# Reading a nanobody interface against a Paenibacillus acetyltransferase

The target, an acetyltransferase from Paenibacillus (possibly one domain of it): MEGISPEFQQRFSTFGPGSLIVLKTDINCPEKVAIGRNVLIQENSWFTVVHPGKEEPPAISIGDGCSCSRNLIITAANSVTLEDNVIVGPDVYIADTNHQYRQIGIPIRDQWITTASHQVRIGAGSELGAHCVVVGNVTIGKGCRVTPNSVVTRDLPDYCIAAGNPARVVNVYDPEAGVWQLPGEG

The starting nanobody: QVQLVESGGGLVQPGGSLRLSCAASGFTSSFFGAGWYRQAPGKQRELVARFISGEDIDYADSVKGRFTISGDNAKNTVYLQMNSLKPEDTAVYYCNAFVPSSERPGALRSYWGQGTQVTVSS

The two are predicted to dock like this:
Amino acid sequence: MEGISPEFQQRFSTFGPGSLIVLKTDINCPEKVAIGRNVLIQENSWFTVVHPGKEEPPAISIGDGCSCSRNLIITAANSVTLEDNVIVGPDVYIADTNHQYRQIGIPIRDQWITTASHQVRIGAGSELGAHCVVVGNVTIGKGCRVTPNSVVTRDLPDYCIAAGNPARVVNVYDPEAGVWQLPGEG
Amino acid sequence: QVQLVESGGGLVQPGGSLRLSCAASGFTSSFFGAGWYRQAPGKQRELVARFISGEDIDYADSVKGRFTISGDNAKNTVYLQMNSLKPEDTAVYYCNAFVPSSERPGALRSYWGQGTQVTVSS
Repeated sequence: MEGISPEFQQRFSTFGPGSLIVLKTDINCPEKVAIGRNVLIQENSWFTVVHPGKEEPPAISIGDGCSCSRNLIITAANSVTLEDNVIVGPDVYIADTNHQYRQIGIPIRDQWITTASHQVRIGAGSELGAHCVVVGNVTIGKGCRVTPNSVVTRDLPDYCIAAGNPARVVNVYDPEAGVWQLPGEG
Repeated sequence: QVQLVESGGGLVQPGGSLRLSCAASGFTSSFFGAGWYRQAPGKQRELVARFISGEDIDYADSVKGRFTISGDNAKNTVYLQMNSLKPEDTAVYYCNAFVPSSERPGALRSYWGQGTQVTVSS
């Protein structure tokens, strides 16, 4: 298992000690990618920064202790952040952008991606199961478990379990009662 | 494979005009996004103008009213018409485009051209 070279690591905005990005990888703008400490990213990662030209915070940030399985795709037009200790299963797709769709009579392929100020943030300690999709303007809270094959397009609260396409909260921690519960009316 | 080739740069006097072209080859799909950037010596590359599909064109404030981006999807070509040029516009101008990756389904690949020099001086 061979990682990216020290020379390539130096191009990153940050590349923390103990971290490994396994070859093969495709990262178009490492200068806008921040990798924390003790991060593992398995093979075939593909990170695309859409707007490389401005002095701004990193477009892609991977917090300390994150473990991402193989075939991860991240596309960041503005900001995609995995907070500390996030686990990402294989074949996960994360993007803070999508094609426009609202123009009637124009094929969606010709309605280019939005460059609006969407963001994706995945809270500390959360897990994305295999084949999950997170797309659009989404905050997933801390300590969440998103079950495999789920499509997350809306915010998830802290300490929940979510599933489905589109993903819905199927269980949530109640800190007052100290237990996990089914969502209320919804 | 996708290649982007810029042309149309050169030396021009203040107040003059130039038209830059960026021709894409090696694929048959429309761009997902495309634009023009520039870099003066010792400075960071900065946005000049970019297409936002469907509605808006994003221009740098310093070029609004003077520069116009346009495209010809049938020729896979993007243009930058630069009018009322100033010495401050002196830079290497780069075309950037995003297309679907042929190597990884679902991913985008970013391409830059080699750059074309624009020099505005008397």

The nanobody's CDR3 lay across the target's strand residues Trp46, Thr48 and Ile73, reaching Asp26, Asn44 and Asn71 in nearby loops. CDR1, CDR2 and the framework met the target's loops around His51, His99 and Trp112. Numbering is sequential along each chain and follows no antibody scheme.

All structures here were computed, and every verdict on binding is a prediction from a modelled interface, not a measurement.

## Trial 1: S53A and G54K

With S53A and G54K in CDR2, predicted affinity fell sharply. Ser53 had rested against the target's Trp112, while Gly54 had no steady partner. The variant could not be placed reliably, leaving the cause unclear, and the starting design remained the current lead.

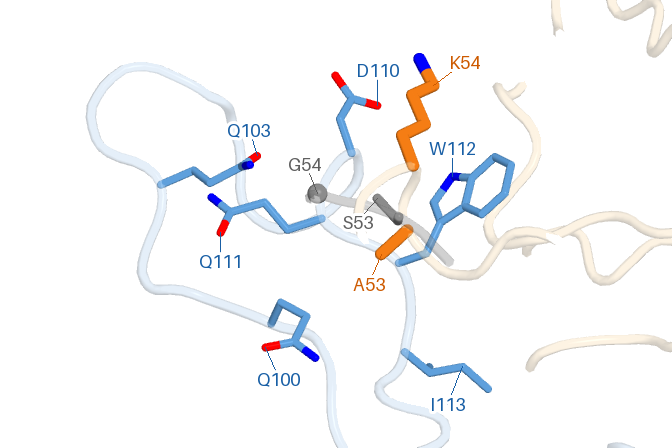
S53A and G54K overlaid on the earlier pose near target Asp110, Gln111 and Trp112, with old side chains gray, new ones orange and target residues blue. In every panel, a dashed line is a polar contact in that particular model; the discussion ignores those that don't recur across predictions.

## Trial 2: S53F and G106P

The pair S53F and G106P ranked far lower. Binder Ser53 had contacted target Trp112, and Gly106 in CDR3 had grazed target Ile73 and Tyr93. Phenylalanine adds bulk and proline restricts the backbone, but without a trustworthy pose neither could be singled out.

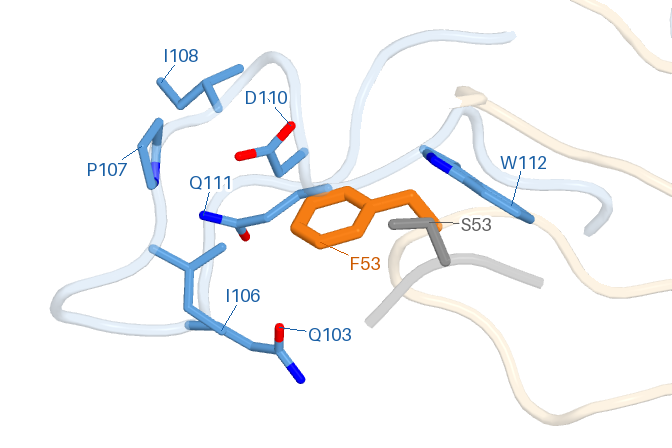
S53F overlaid on the earlier pose near target Ile108, Gln111 and Trp112.

## Trial 3: A107V and S110N

A107V with S110N was predicted to impair binding severely. In CDR3, Ala107 had sat against target Trp46 and Ile73, and Ser110 against target Asn28. Both side chains grew, perhaps crowding the interface, though no dependable binding geometry emerged to check this.

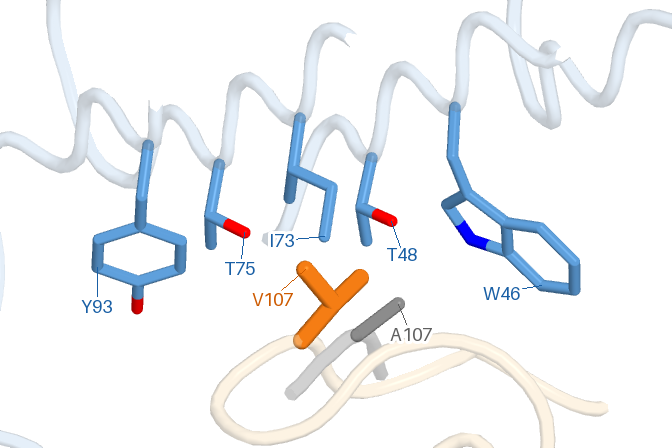
A107V overlaid on the earlier pose beside target Trp46, Thr48 and Ile73.

## Trial 4: F51L and F98I

Predicted affinity rose with F51L and F98I, and this variant became the current lead. In CDR2, Leu51 settled against target Trp112, which phenylalanine had only brushed. In CDR3, Ile98 kept the contacts with target Thr48 and Val50.

Binder Thr28 and Ser30 gained hydrogen bonds to target Arg109, and binder Tyr37 to target Pro52, while binder Arg50 lost its bond to target His51. The smaller hydrophobic side chains may have let the surfaces fit more closely.

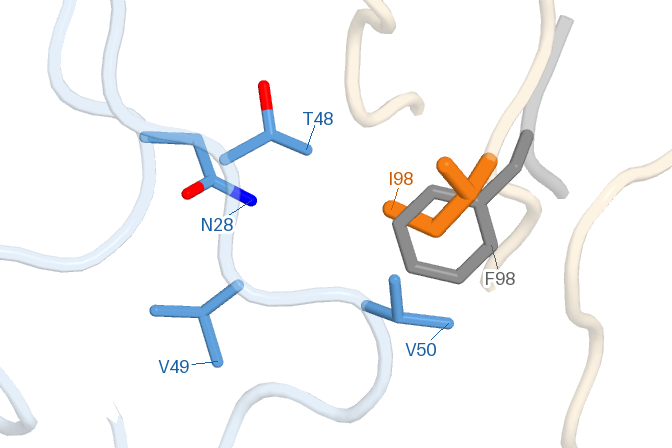
F98I beside target Thr48, Val49 and Val50.

## Trial 5: S30K

S30K in CDR1 left the ranking about level, so the current lead stood. Ser30 had hydrogen bonded to the backbone of target Arg109, whereas lysine found no steady partner. Binder Thr28 also lost its bond there, suggesting that these links contributed little.

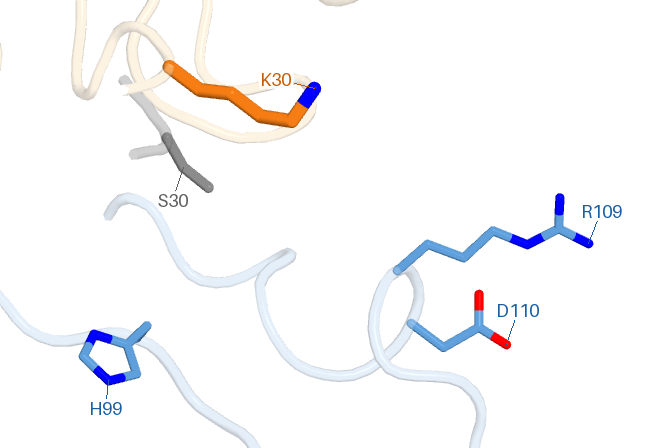
S30K near target His99, Arg109 and Asp110.

## Trial 6: G33S

G33S, also in CDR1, ranked higher and was carried forward. Glycine had skimmed target Val50 and Trp112, and serine added only a light touch on target His51. Nearby, binder Phe32 gained contact with target Thr97, although Ser30 lost its hydrogen bond. These modest changes did not clearly explain the gain; serine may have steadied the loop.

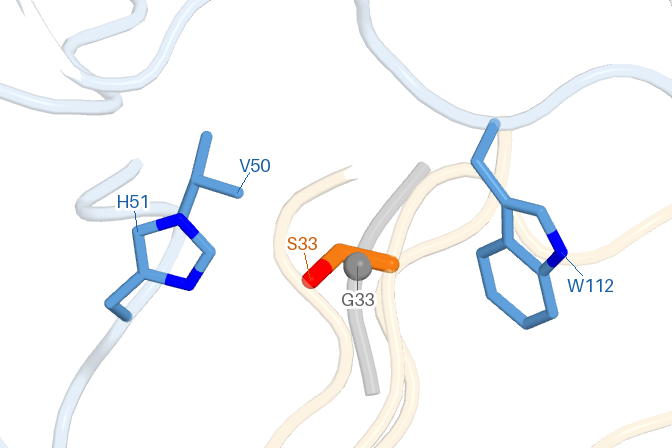
G33S near target Val50, His51 and Trp112.

## Trial 7: F32W and N96M

Together, F32W and N96M were predicted to improve binding, and both joined the current lead. Trp32 in CDR1 retained target His99 and Ile113, exchanging Thr97 for Asn98. Met96, at the base of CDR3, met target Pro52 as asparagine had. A broader aromatic ring and a greasier partner for proline could each have helped.

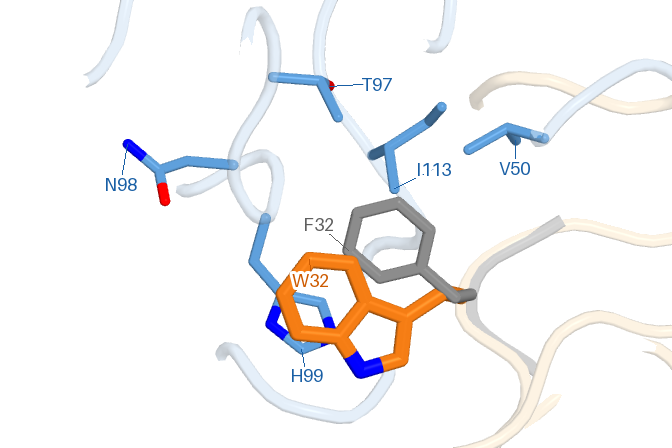
F32W among target Thr97, Asn98, His99 and Ile113.

## Trial 8: S101G and R109F

The CDR3 swaps S101G and R109F sent predicted affinity steeply down. Both original residues had leaned on target Trp46, and binder Arg109 had formed a salt bridge with target Asp26. Phenylalanine cannot supply that charge, a plausible cost, but the variant's pose was too uncertain to confirm it.

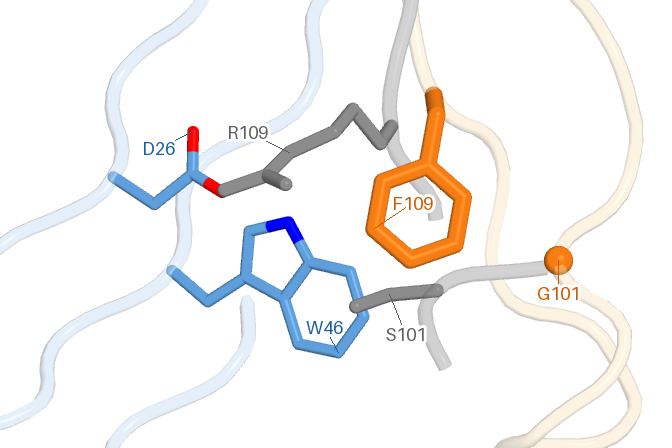
R109F and S101G near target Asp26 and Trp46.

## Trial 9: R104H and R109L

Replacing two CDR3 arginines through R104H and R109L ranked far lower. Both replacements still touched target Trp46. However, His104 lost the backbone hydrogen bonds to target Asn44 and Asn71 and the contact with Ile73, while Leu109 gave up the salt bridge to target Asp26. Packing gained elsewhere apparently could not replace these polar anchors.

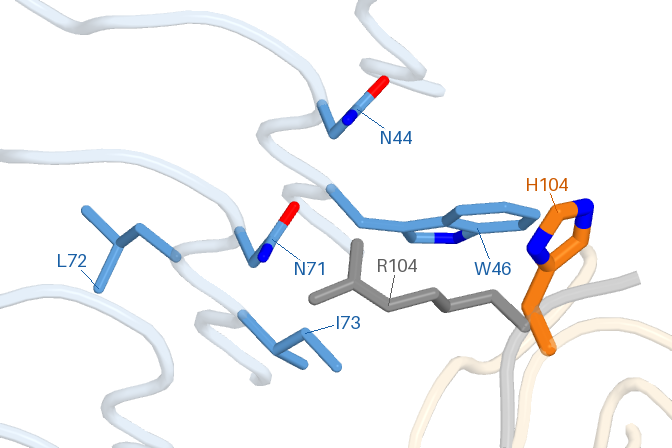
R104H near target Asn44, Trp46, Asn71 and Ile73.

## Trial 10: S30Q and R104K

Predicted affinity fell with S30Q and R104K. Binder Gln30 stayed against target Arg109 but lacked the hydrogen bond that Ser30 by then made to target Asp110. Binder Lys104 kept target Asn44, Trp46 and Ile73 but lost Asn71. Given the earlier tolerance at position 30, lysine was the likelier cause: it preserves the charge but lacks arginine's broad, forked hydrogen-bonding tip.

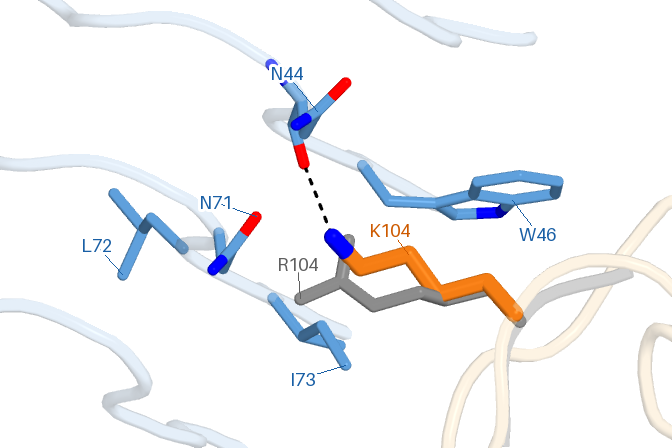
R104K near target Asn44, Trp46, Asn71 and Ile73.

## Trial 11: S33Y and L51W

S33Y combined with L51W ranked below the current lead. Binder Tyr33 reached target Val50, His51, Ile113 and Thr115, hydrogen bonding to His51. Binder Trp51 kept target Trp112 and added a backbone bond to Thr115.

Meanwhile, binder Trp32 lost target Asn98, and binder Tyr37 lost its bond to target Pro52. The contacts looked richer overall and did not explain the drop, though the two large rings may have strained the fit.

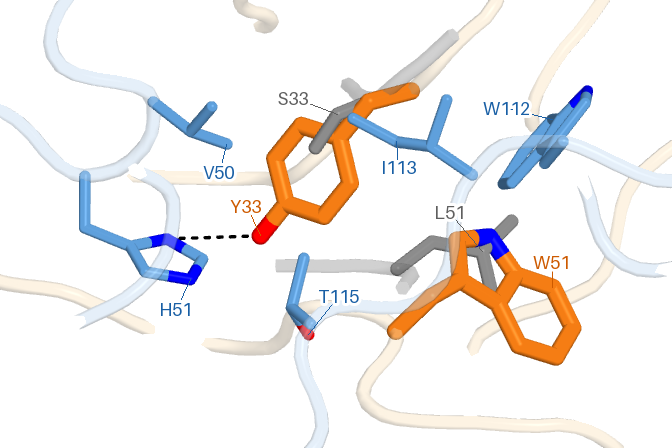
S33Y and L51W among target Val50, His51, Trp112, Ile113 and Thr115.

## Trial 12: R50Q and S101T

A large fall in predicted affinity followed R50Q and S101T. Arg50 in CDR2 had lain against target His51, and Ser101 in CDR3 against target Trp46. Glutamine shortened one side chain and threonine added a branch to the other, but with no credible pose the cause stayed open.

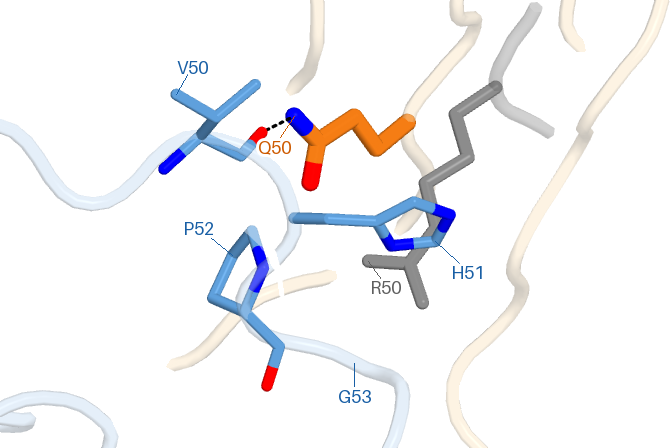
R50Q near target Val50, His51 and Pro52.

## Trial 13: R50H and I52L

R50H and I52L in CDR2 were predicted to improve binding, giving a new current lead. His50 kept the contact with target His51 and added a hydrogen bond to the backbone of target Val50. Leu52 also kept His51, while gaining side-chain contact and a backbone-to-backbone bond with target Ile113.

Binder Ser33 now bonded to the Val50 backbone too, and binder Tyr37 shifted its bond from target Pro52 to Gly53. Together, the swaps seemed to tie CDR2 to both target loops.

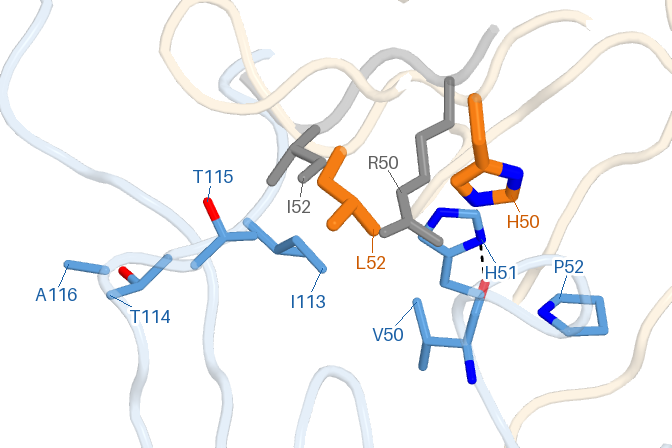
I52L and R50H beside target Val50, His51 and Ile113.

## Trial 14: D58Y and G106L

The variant carrying D58Y and G106L ranked much lower. Asp58 in CDR2 had hydrogen bonded to target His51, which tyrosine only grazed. Binder Tyr37 and Leu47 also lost their hold on that target loop. In CDR3, Leu106 pressed against target Tyr93, where glycine had made only faint contact. Disruption around His51 was a plausible cause, though leucine might also have distorted CDR3.

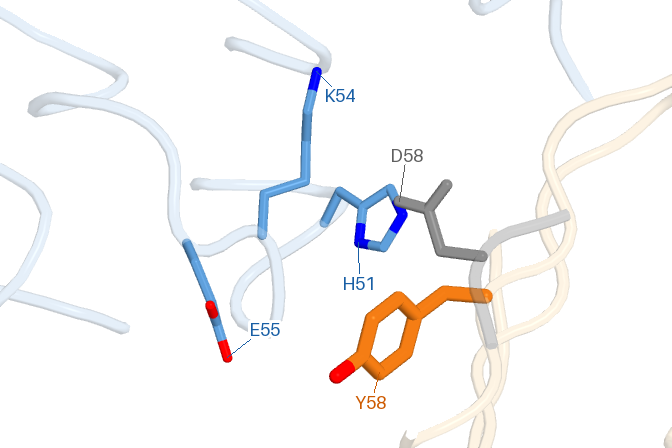
D58Y near target His51, Lys54 and Glu55.

## Trial 15: S30G and I98V

With S30G and I98V, predicted affinity held roughly steady, and neither swap was kept. Binder Gly30 lost serine's hydrogen bonds to target Arg109 and Asp110, while binder Val98 retained target Val50 but lost Thr48. New contacts, including a bond from binder Asn73 to the target Arg109 backbone, may have compensated.

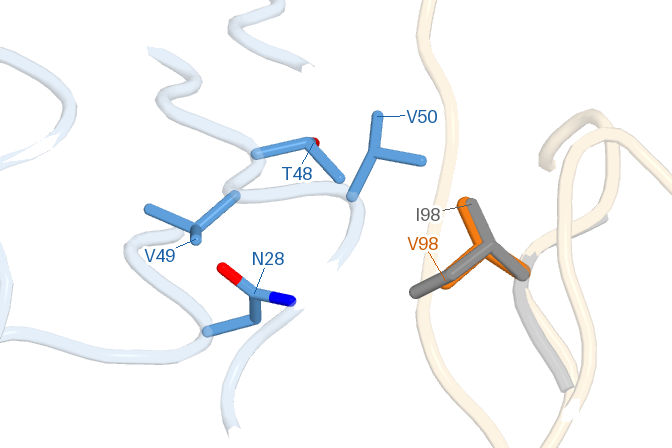
I98V beside target Thr48, Val49 and Val50.

## Trial 16: A107V

On its own, A107V was predicted to impair binding heavily. Valine kept alanine's contact with target Trp46 and added Ile73, but binder Arg104 lost both its contact and its backbone hydrogen bond with target Asn71. The branched side chain probably displaced that arginine, which may also help explain trial 3.

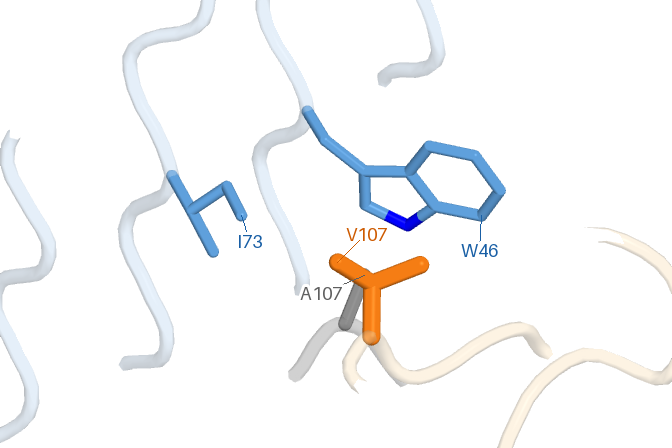
A107V against target Trp46 and Ile73.

## The resulting design

The best design came from trial 13 and carried F32W, G33S, R50H, F51L, I52L, N96M and F98I. It ranked far higher than the start, with a confidently predicted interface.

Its sequence: QVQLVESGGGLVQPGGSLRLSCAASGFTSSFWSAGWYRQAPGKQRELVAHLLSGEDIDYADSVKGRFTISGDNAKNTVYLQMNSLKPEDTAVYYCMAIVPSSERPGALRSYWGQGTQVTVSS

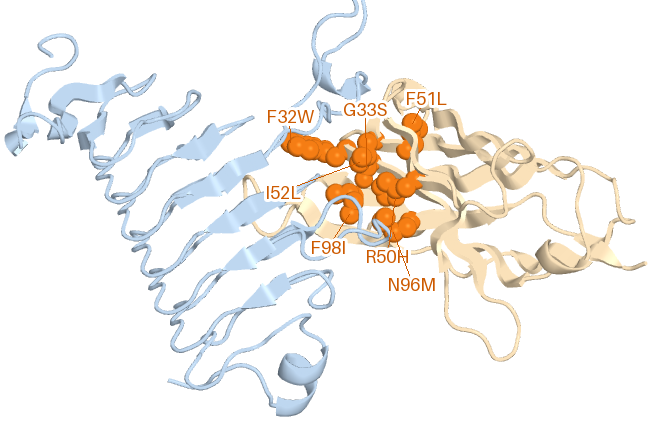
The whole final complex, with the target pale blue, the binder pale orange and side chains that differ from the start as orange spheres.

## What this target wants from a binder

Around target Trp46, the predictions favored preserving CDR3: Arg104 reaching the Asn44 and Asn71 backbones, Arg109 pairing with Asp26, and Leu108 making backbone bonds to Trp46 and Thr48. A small alanine at binder position 107 seemed to leave the necessary room.

Along the target's Val50 to Gly53 loop, they favored compact polar partners in binder Ser33, His50 and Asp58, with hydrophobic Met96 and Ile98 alongside. Binder Leu51, Leu52 and Trp32 covered target Trp112, Ile113 and His99. Binder position 30 appeared comparatively forgiving.

The predictions argued against replacing either of those CDR3 arginines, putting valine at 107, or installing large aromatics at 33 and 51 together. Changes at binder positions 53, 101 and 106 also fared poorly, although only ever tested in pairs. Extra contacts were not enough by themselves, especially when they came at the expense of an existing polar anchor.